A tyrosine in a loop near the C-terminus marked one end of the binding site on this target, a Knr4/Smi1-like domain-containing protein from Stieleria maiorica. The site also took in a helix and several acidic loop residues, and the starting design was a 94-residue minibinder. All structures and binding effects were computed, and none was measured.

Target sequence: MSTFTDNAVLEMFRDLPGHRGCADGEFDAIESRLGIKFPGYYRRLMSFDSDRLINTGMILPLSQIRANTIAEIDPLDGEPPIIVTPRIVFAVDDIRAIFAMDCLGSDDSPVYEFDHYNADEDSQPIKIHDTLAPFFADILRVYLGLR

Starting binder: SYKDDIKELKDDFIEYIEENPDASADELKEQIKIFLKTLQEIKNKAVGDEDTELLIVRAQKLLAKVYRKVKKHGPENLEEYYDKIIDILDELLN

Structure prediction before any mutation:
Amino acid sequence: MSTFTDNAVLEMFRDLPGHRGCADGEFDAIESRLGIKFPGYYRRLMSFDSDRLINTGMILPLSQIRANTIAEIDPLDGEPPIIVTPRIVFAVDDIRAIFAMDCLGSDDSPVYEFDHYNADEDSQPIKIHDTLAPFFADILRVYLGLR
Amino acid sequence: SYKDDIKELKDDFIEYIEENPDASADELKEQIKIFLKTLQEIKNKAVGDEDTELLIVRAQKLLAKVYRKVKKHGPENLEEYYDKIIDILDELLN
């Protein structure tokens, strides 16, 4: 059985009608508050259709990025921070794996994962993708009911 | 409102703990996943309330830590974590 390529998944997403995305001011506010610059790819994708991306259940609304990032920088239990700025949490799953990207102003970023569900005391975030597109394609494949 | 949802979650959490003192590790792990998903749903209703969002994420991290301890060491010695989670839920209700 074949599976859809990442490119085909992203094309199907782009071809859906009724896109609604974030305004520039929403990005600018978070960038100013955290002292970061979102990757251009992330910003373009969320400007295009953040509503569907958020509906996947994993992609955070922009308004939740700060709280989710602060929780990992300033841990409650006195554990060492899992991430430091300008690495920012932009996605979570429903059992608390977090996904982060580097917000240095480059057009793209690797995706890093920290899985609180399976972590040991010495676990570190791991790079799961060299770029953002395959991560979004993976999430969209599930949301769209594709293989 | 999300405060009603938090109250219901707190009541369900306490009730589960009191009614299932002998839950197996597998049973407890599955119930923890349910609580984690419920917190995520409530967090999505609290968009824009950063103090609420931060407290919910902290509760989720504590539940994930309980899940890890149950997975590694079994379902014993969890009371300190349960107390911390209840304290956060109480703070959310203020």

The binder met the target with its second and third helices. Each variant was compared with the baseline, the best design up to that point, and its swaps were kept only if it became the new baseline.

Against the baseline, the L54A and Y67Q variant lost on predicted affinity. The binder's Leu54 had rested on the target's Ala67, and its Tyr67 had lain against and hydrogen-bonded to the target's Tyr117. With both trimmed, no reliable complex emerged, perhaps for want of nonpolar surface.

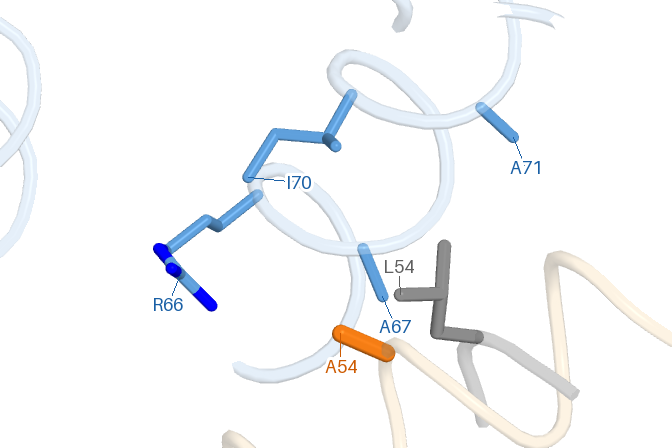
L54A beside target Arg66, Ala67, Ile70 and Ala71, with the old side chain gray, the new one orange and target residues blue. Each close-up shows one of several predicted models, with close polar atoms joined by dashes; the text follows the consensus of the predictions, so the two can differ.

V47T with K72R was an affinity-neutral change in the model. Thr47 gained a hydrogen bond to the target's Gln64, which valine had only grazed, while position 72 stayed at the fringe near the target's Glu121.

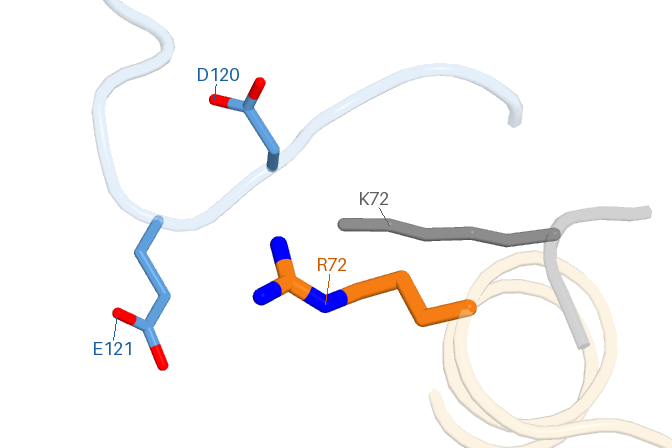
K72R near target Asp120 and Glu121.

With E53A and L62N, the binder was predicted to bind about as strongly as the baseline. Ala53 gave up a hydrogen bond to the target's Gln64, and Asn62 only brushed the target's Leu76, where leucine had nestled. Neither contact seemed essential at this stage.

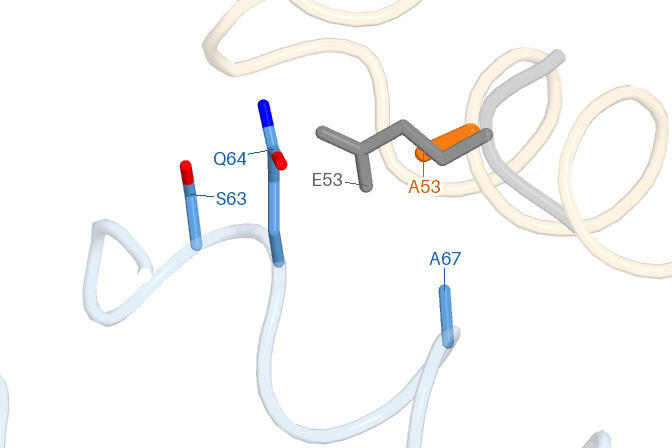
E53A near target Ser63, Gln64 and Ala67.

For L54A with R68E, computed affinity was lower. The binder's Arg68 had lain along the target's His116, Tyr117 and Ala119, and the variant found no dependable placement. Glutamate may have suited this acidic neighborhood poorly, but L54A had now featured in both unplaced variants and could have been responsible.

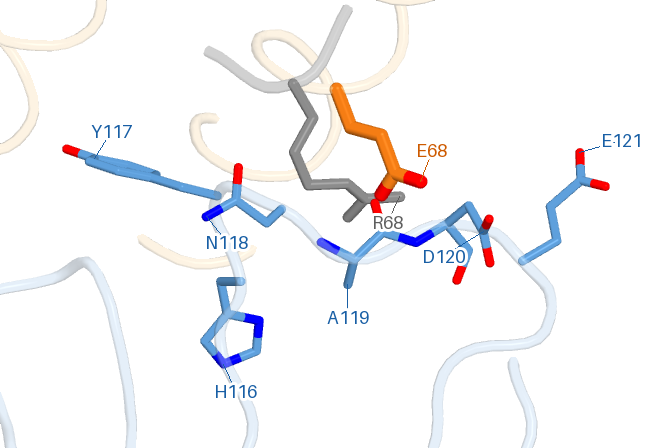
R68E beside the target loop from His116 to Glu121.

In the R58K and K84R variant, the binder's modelled hold was essentially unchanged. Arg84 formed a salt bridge with the target's Asp77, while Lys58 lost arginine's faint contact with the target's Asp74 and Leu76.

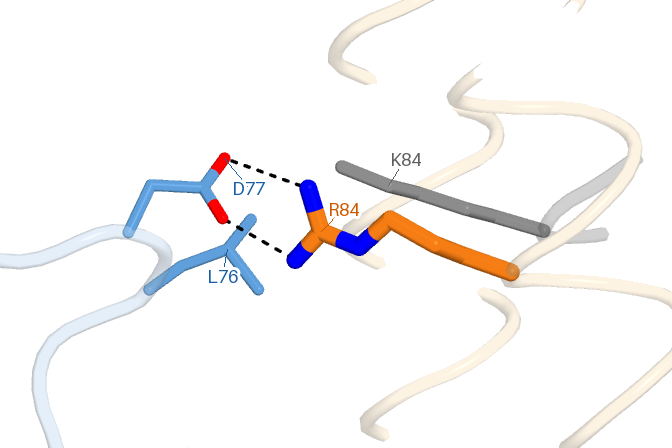
K84R near target Leu76 and Asp77.

N44S with R68H was predicted to be strongly favorable for binding, and it became the baseline. His68 stayed against the target's Tyr117 and hydrogen-bonded to the backbone of its His116, while Ser44, like the asparagine before it, hardly reached the target's Gln64. Elsewhere, the binder's Gln40 bonded to Gln64, and its Lys33 replaced Lys37 as partner to the target's Asp94. The gain could not be assigned to either swap.

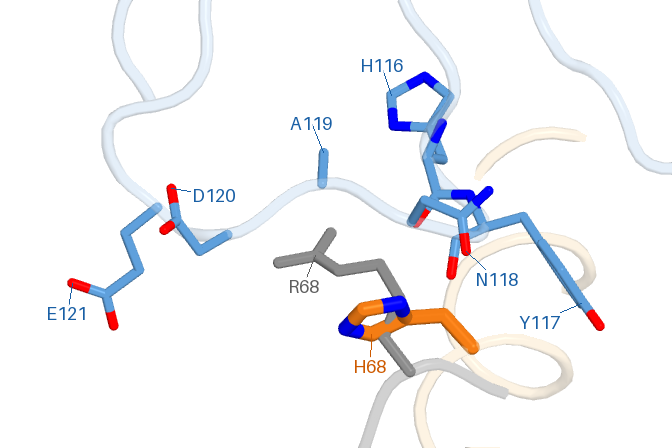
R68H beside the target loop from His116 to Glu121.

K43L won on predicted affinity and was carried forward. Both side chains leaned on the target's Gln64, but lysine had also put a positive charge near the target's Arg96. Leucine probably helped by keeping the contact without the repulsion.

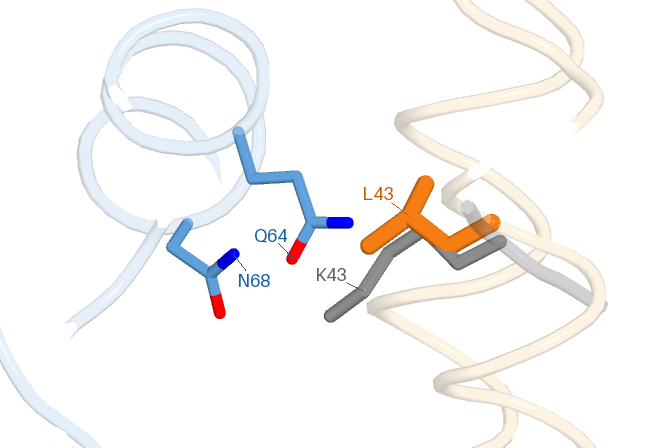
K43L beside target Gln64 and Asn68.

Q60D with H68Q was a sharply affinity-reducing change in the model. Gln68 still touched the target's Tyr117 and bonded to the backbone of its Ile95, while Asp60 lost a slight contact with its Arg96. The binder's Lys33 also let go of target Asp94 and Ile95, and its Lys61 lost a bond to the target's Ala71 backbone, so the damage appeared to spread.

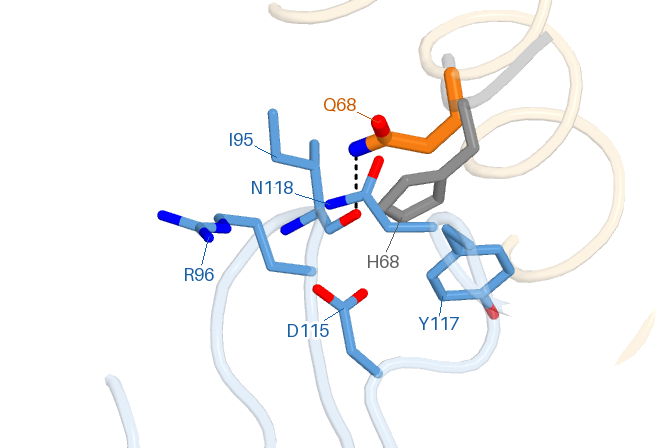
H68Q among target Ile95, Arg96, Asp115, Tyr117 and Asn118.

With V47E and T52S, the binder was predicted to bind more strongly, making this the new baseline. Glu47 sat against the target's Ser63 as valine had, and position 52 made no lasting contact in either form. The binder's Ser44 gained a hydrogen bond to the target's Gln64, but the swapped residues' own contacts did not explain the improvement.

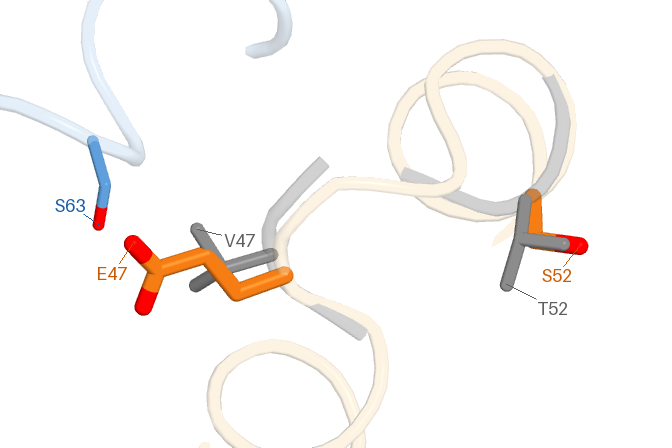
V47E and T52S, with target Ser63.

For E47Y with Y67F, computed affinity was far lower. The binder shifted, taking position 47 off the target's Ser63 and position 67 off its Ile95 and Tyr117. The missing hydroxyl at 67 or the added bulk at 47 might have dislodged it.

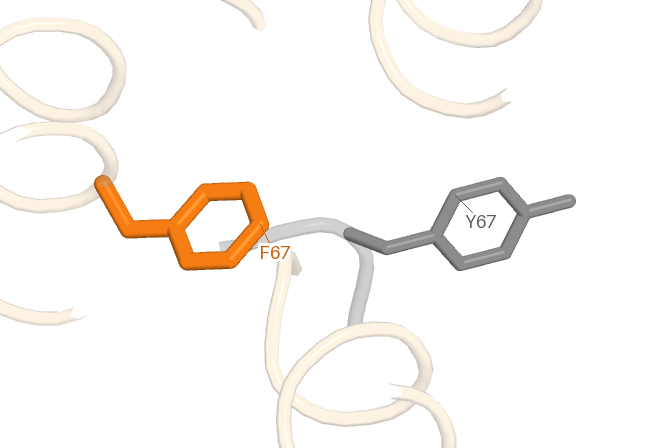
Y67F, with the old binder laid onto the new pose and no target residue close enough to draw.

In the L43F and Y67H variant, the modelled hold was weaker. Phe43 added the target's Ala67 to its contact with Gln64, whereas His67 kept the target's Ile95 but lost Tyr117. The smaller ring may have been unable to span both, although Phe43 could also have been at fault.

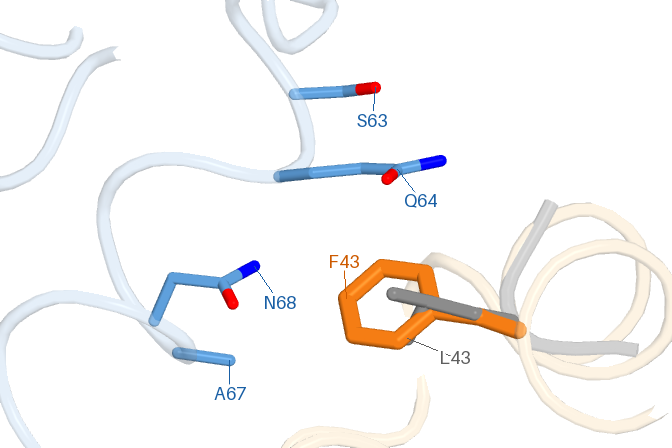
L43F beside target Ser63, Gln64, Ala67 and Asn68.

H68R with E80D was roughly neutral for predicted binding. Arg68 traded histidine's bonds to the target's His116 and Tyr117 backbone for one to the Ile95 backbone and a salt bridge with Asp115, while still touching Tyr117. Position 80 stayed clear of the target. The tie suggested that histidine was not uniquely suited to position 68, despite the earlier gain.

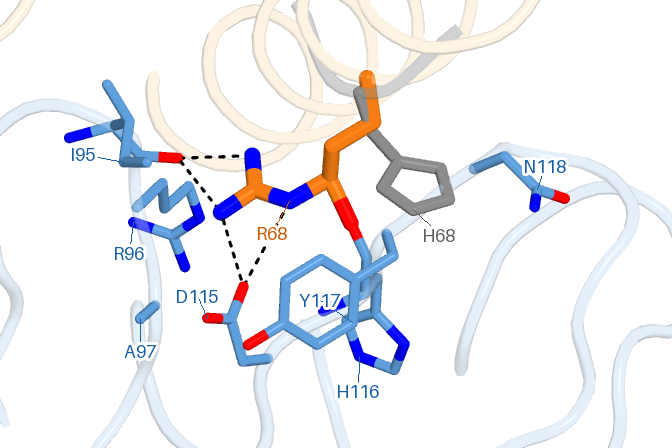
H68R among target Ile95, Asp115, His116, Tyr117 and Asn118.

V57S with K65G lost heavily on predicted affinity. The binder's Val57 had fitted against the target's Ala67 and Asn68, which serine only skimmed, and Gly65 gave up a salt bridge to the target's Glu79. Glycine may also have loosened the binder's third helix.

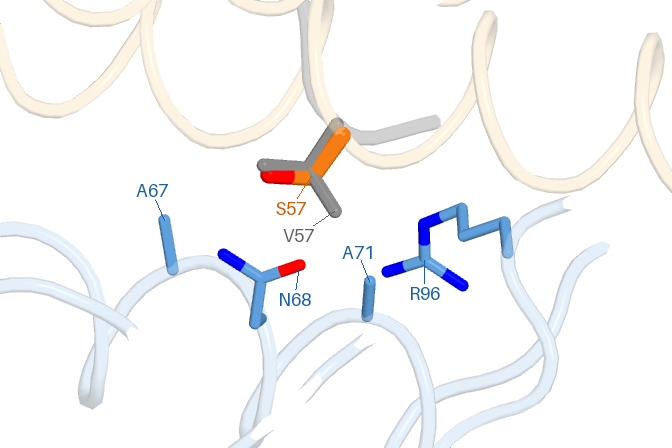
V57S near target Ala67, Asn68, Ala71 and Arg96.

L36N with R58E was an affinity-reducing change in the model. Asn36 exchanged a nonpolar contact with the target's Ile95 for a bond to its Asp94 backbone. In this baseline, the binder's Arg58 formed a salt bridge and a backbone hydrogen bond with the target's Asp74, and Glu58 lost both, keeping only its contact with the target's Leu76.

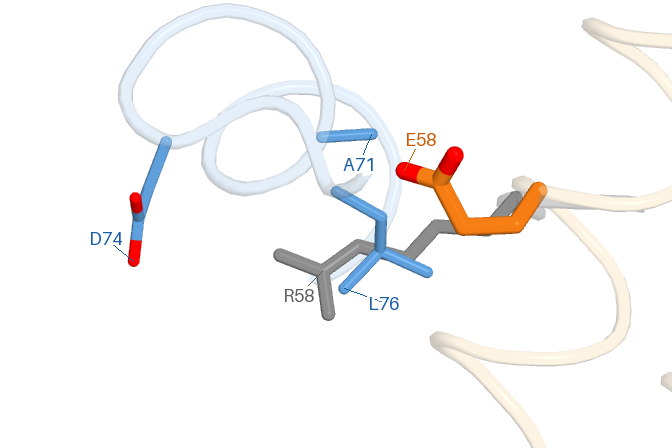
R58E near target Ala71, Asp74 and Leu76.

With R58K and Q60M, the binder was predicted to bind more weakly. Lys58 kept the charge but lost the target's Asp74, while Met60, like glutamine, scarcely met the target's Arg96. Arginine's reach and forked tip may have mattered now that Asp74 was engaged, unlike when R58K was first tried.

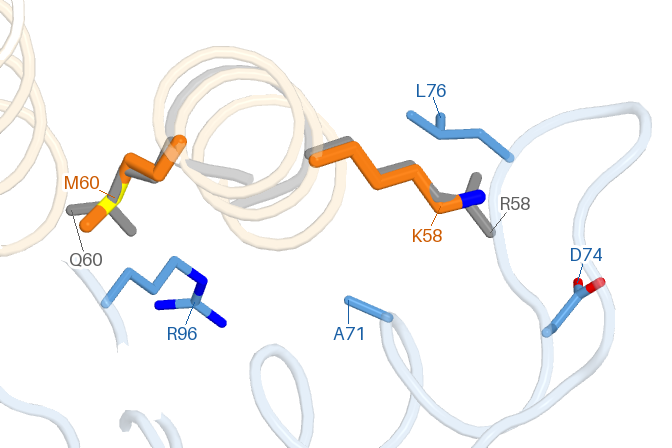
R58K and Q60M near target Ala71, Asp74, Leu76 and Arg96.

For L54I, computed affinity was lower. The binder's Leu54 had by now settled against the target's Ile70 and Ala71, whereas isoleucine touched Ala67 and Ile70. The binder's Glu50 and Glu53 also lost polar links to the target's Arg66. Since the two side chains are isomers, shape was the likely cause.

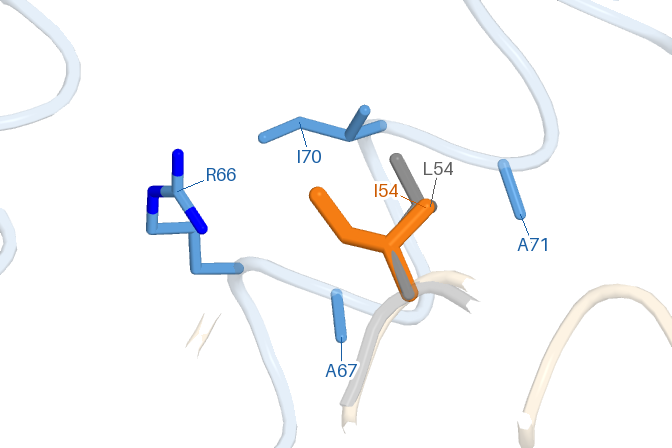
L54I beside target Arg66, Ala67, Ile70 and Ala71.

With R58E alone, the modelled hold was weaker. Glu58 again touched the target's Leu76 but lost Asp74, and the same links to the target's Arg66 disappeared. This swap was thus enough for a predicted loss without L36N, plausibly because an acid could not replace arginine's bonds to another acid.

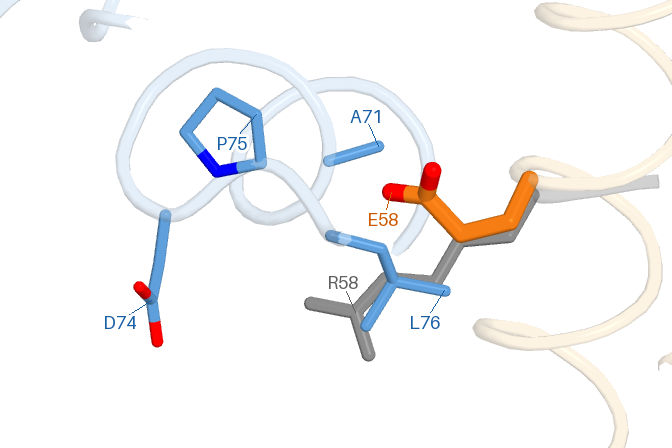
R58E near target Ala71, Asp74, Pro75 and Leu76.

The best design carried K43L, N44S, V47E, T52S and R68H. It was predicted to bind far better than the starting design, through a confidently modelled interface.

Final binder: SYKDDIKELKDDFIEYIEENPDASADELKEQIKIFLKTLQEILSKAEGDEDSELLIVRAQKLLAKVYHKVKKHGPENLEEYYDKIIDILDELLN

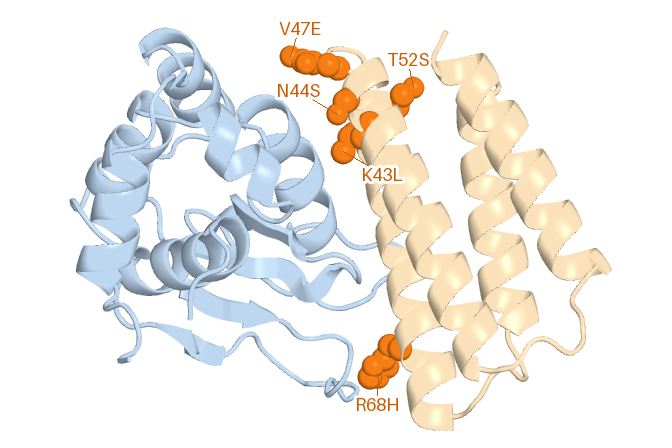
The final complex, with the target pale blue, the binder pale orange and the side chains that differ from the start as orange spheres.

Along the target's helix, the predictions favored nonpolar binder side chains of the right shape: leucine at 54 against Ile70 and Ala71, and leucine rather than lysine at 43, near Gln64 and Arg96. Among the target's acidic residues, they favored arginine at 58 facing Asp74. Single swaps supported those choices.

Paired swaps pointed less firmly to binder Val57 against the target's helix, Leu36 on the target's Ile95, Tyr67 spanning its Ile95 and Tyr117, and histidine or arginine at 68 beside Tyr117. Around these, the final model matched binder lysines 33, 61, 65 and 84 with target Asp94, Glu72, Glu79 and Asp77, and binder Glu50 and Glu53 with target Arg33 and Arg66. The predictions argued against a positive charge at 43, an acid at 58 and isoleucine at 54, and more tentatively against shrinking the side chains at 54, 57, 65 or 67.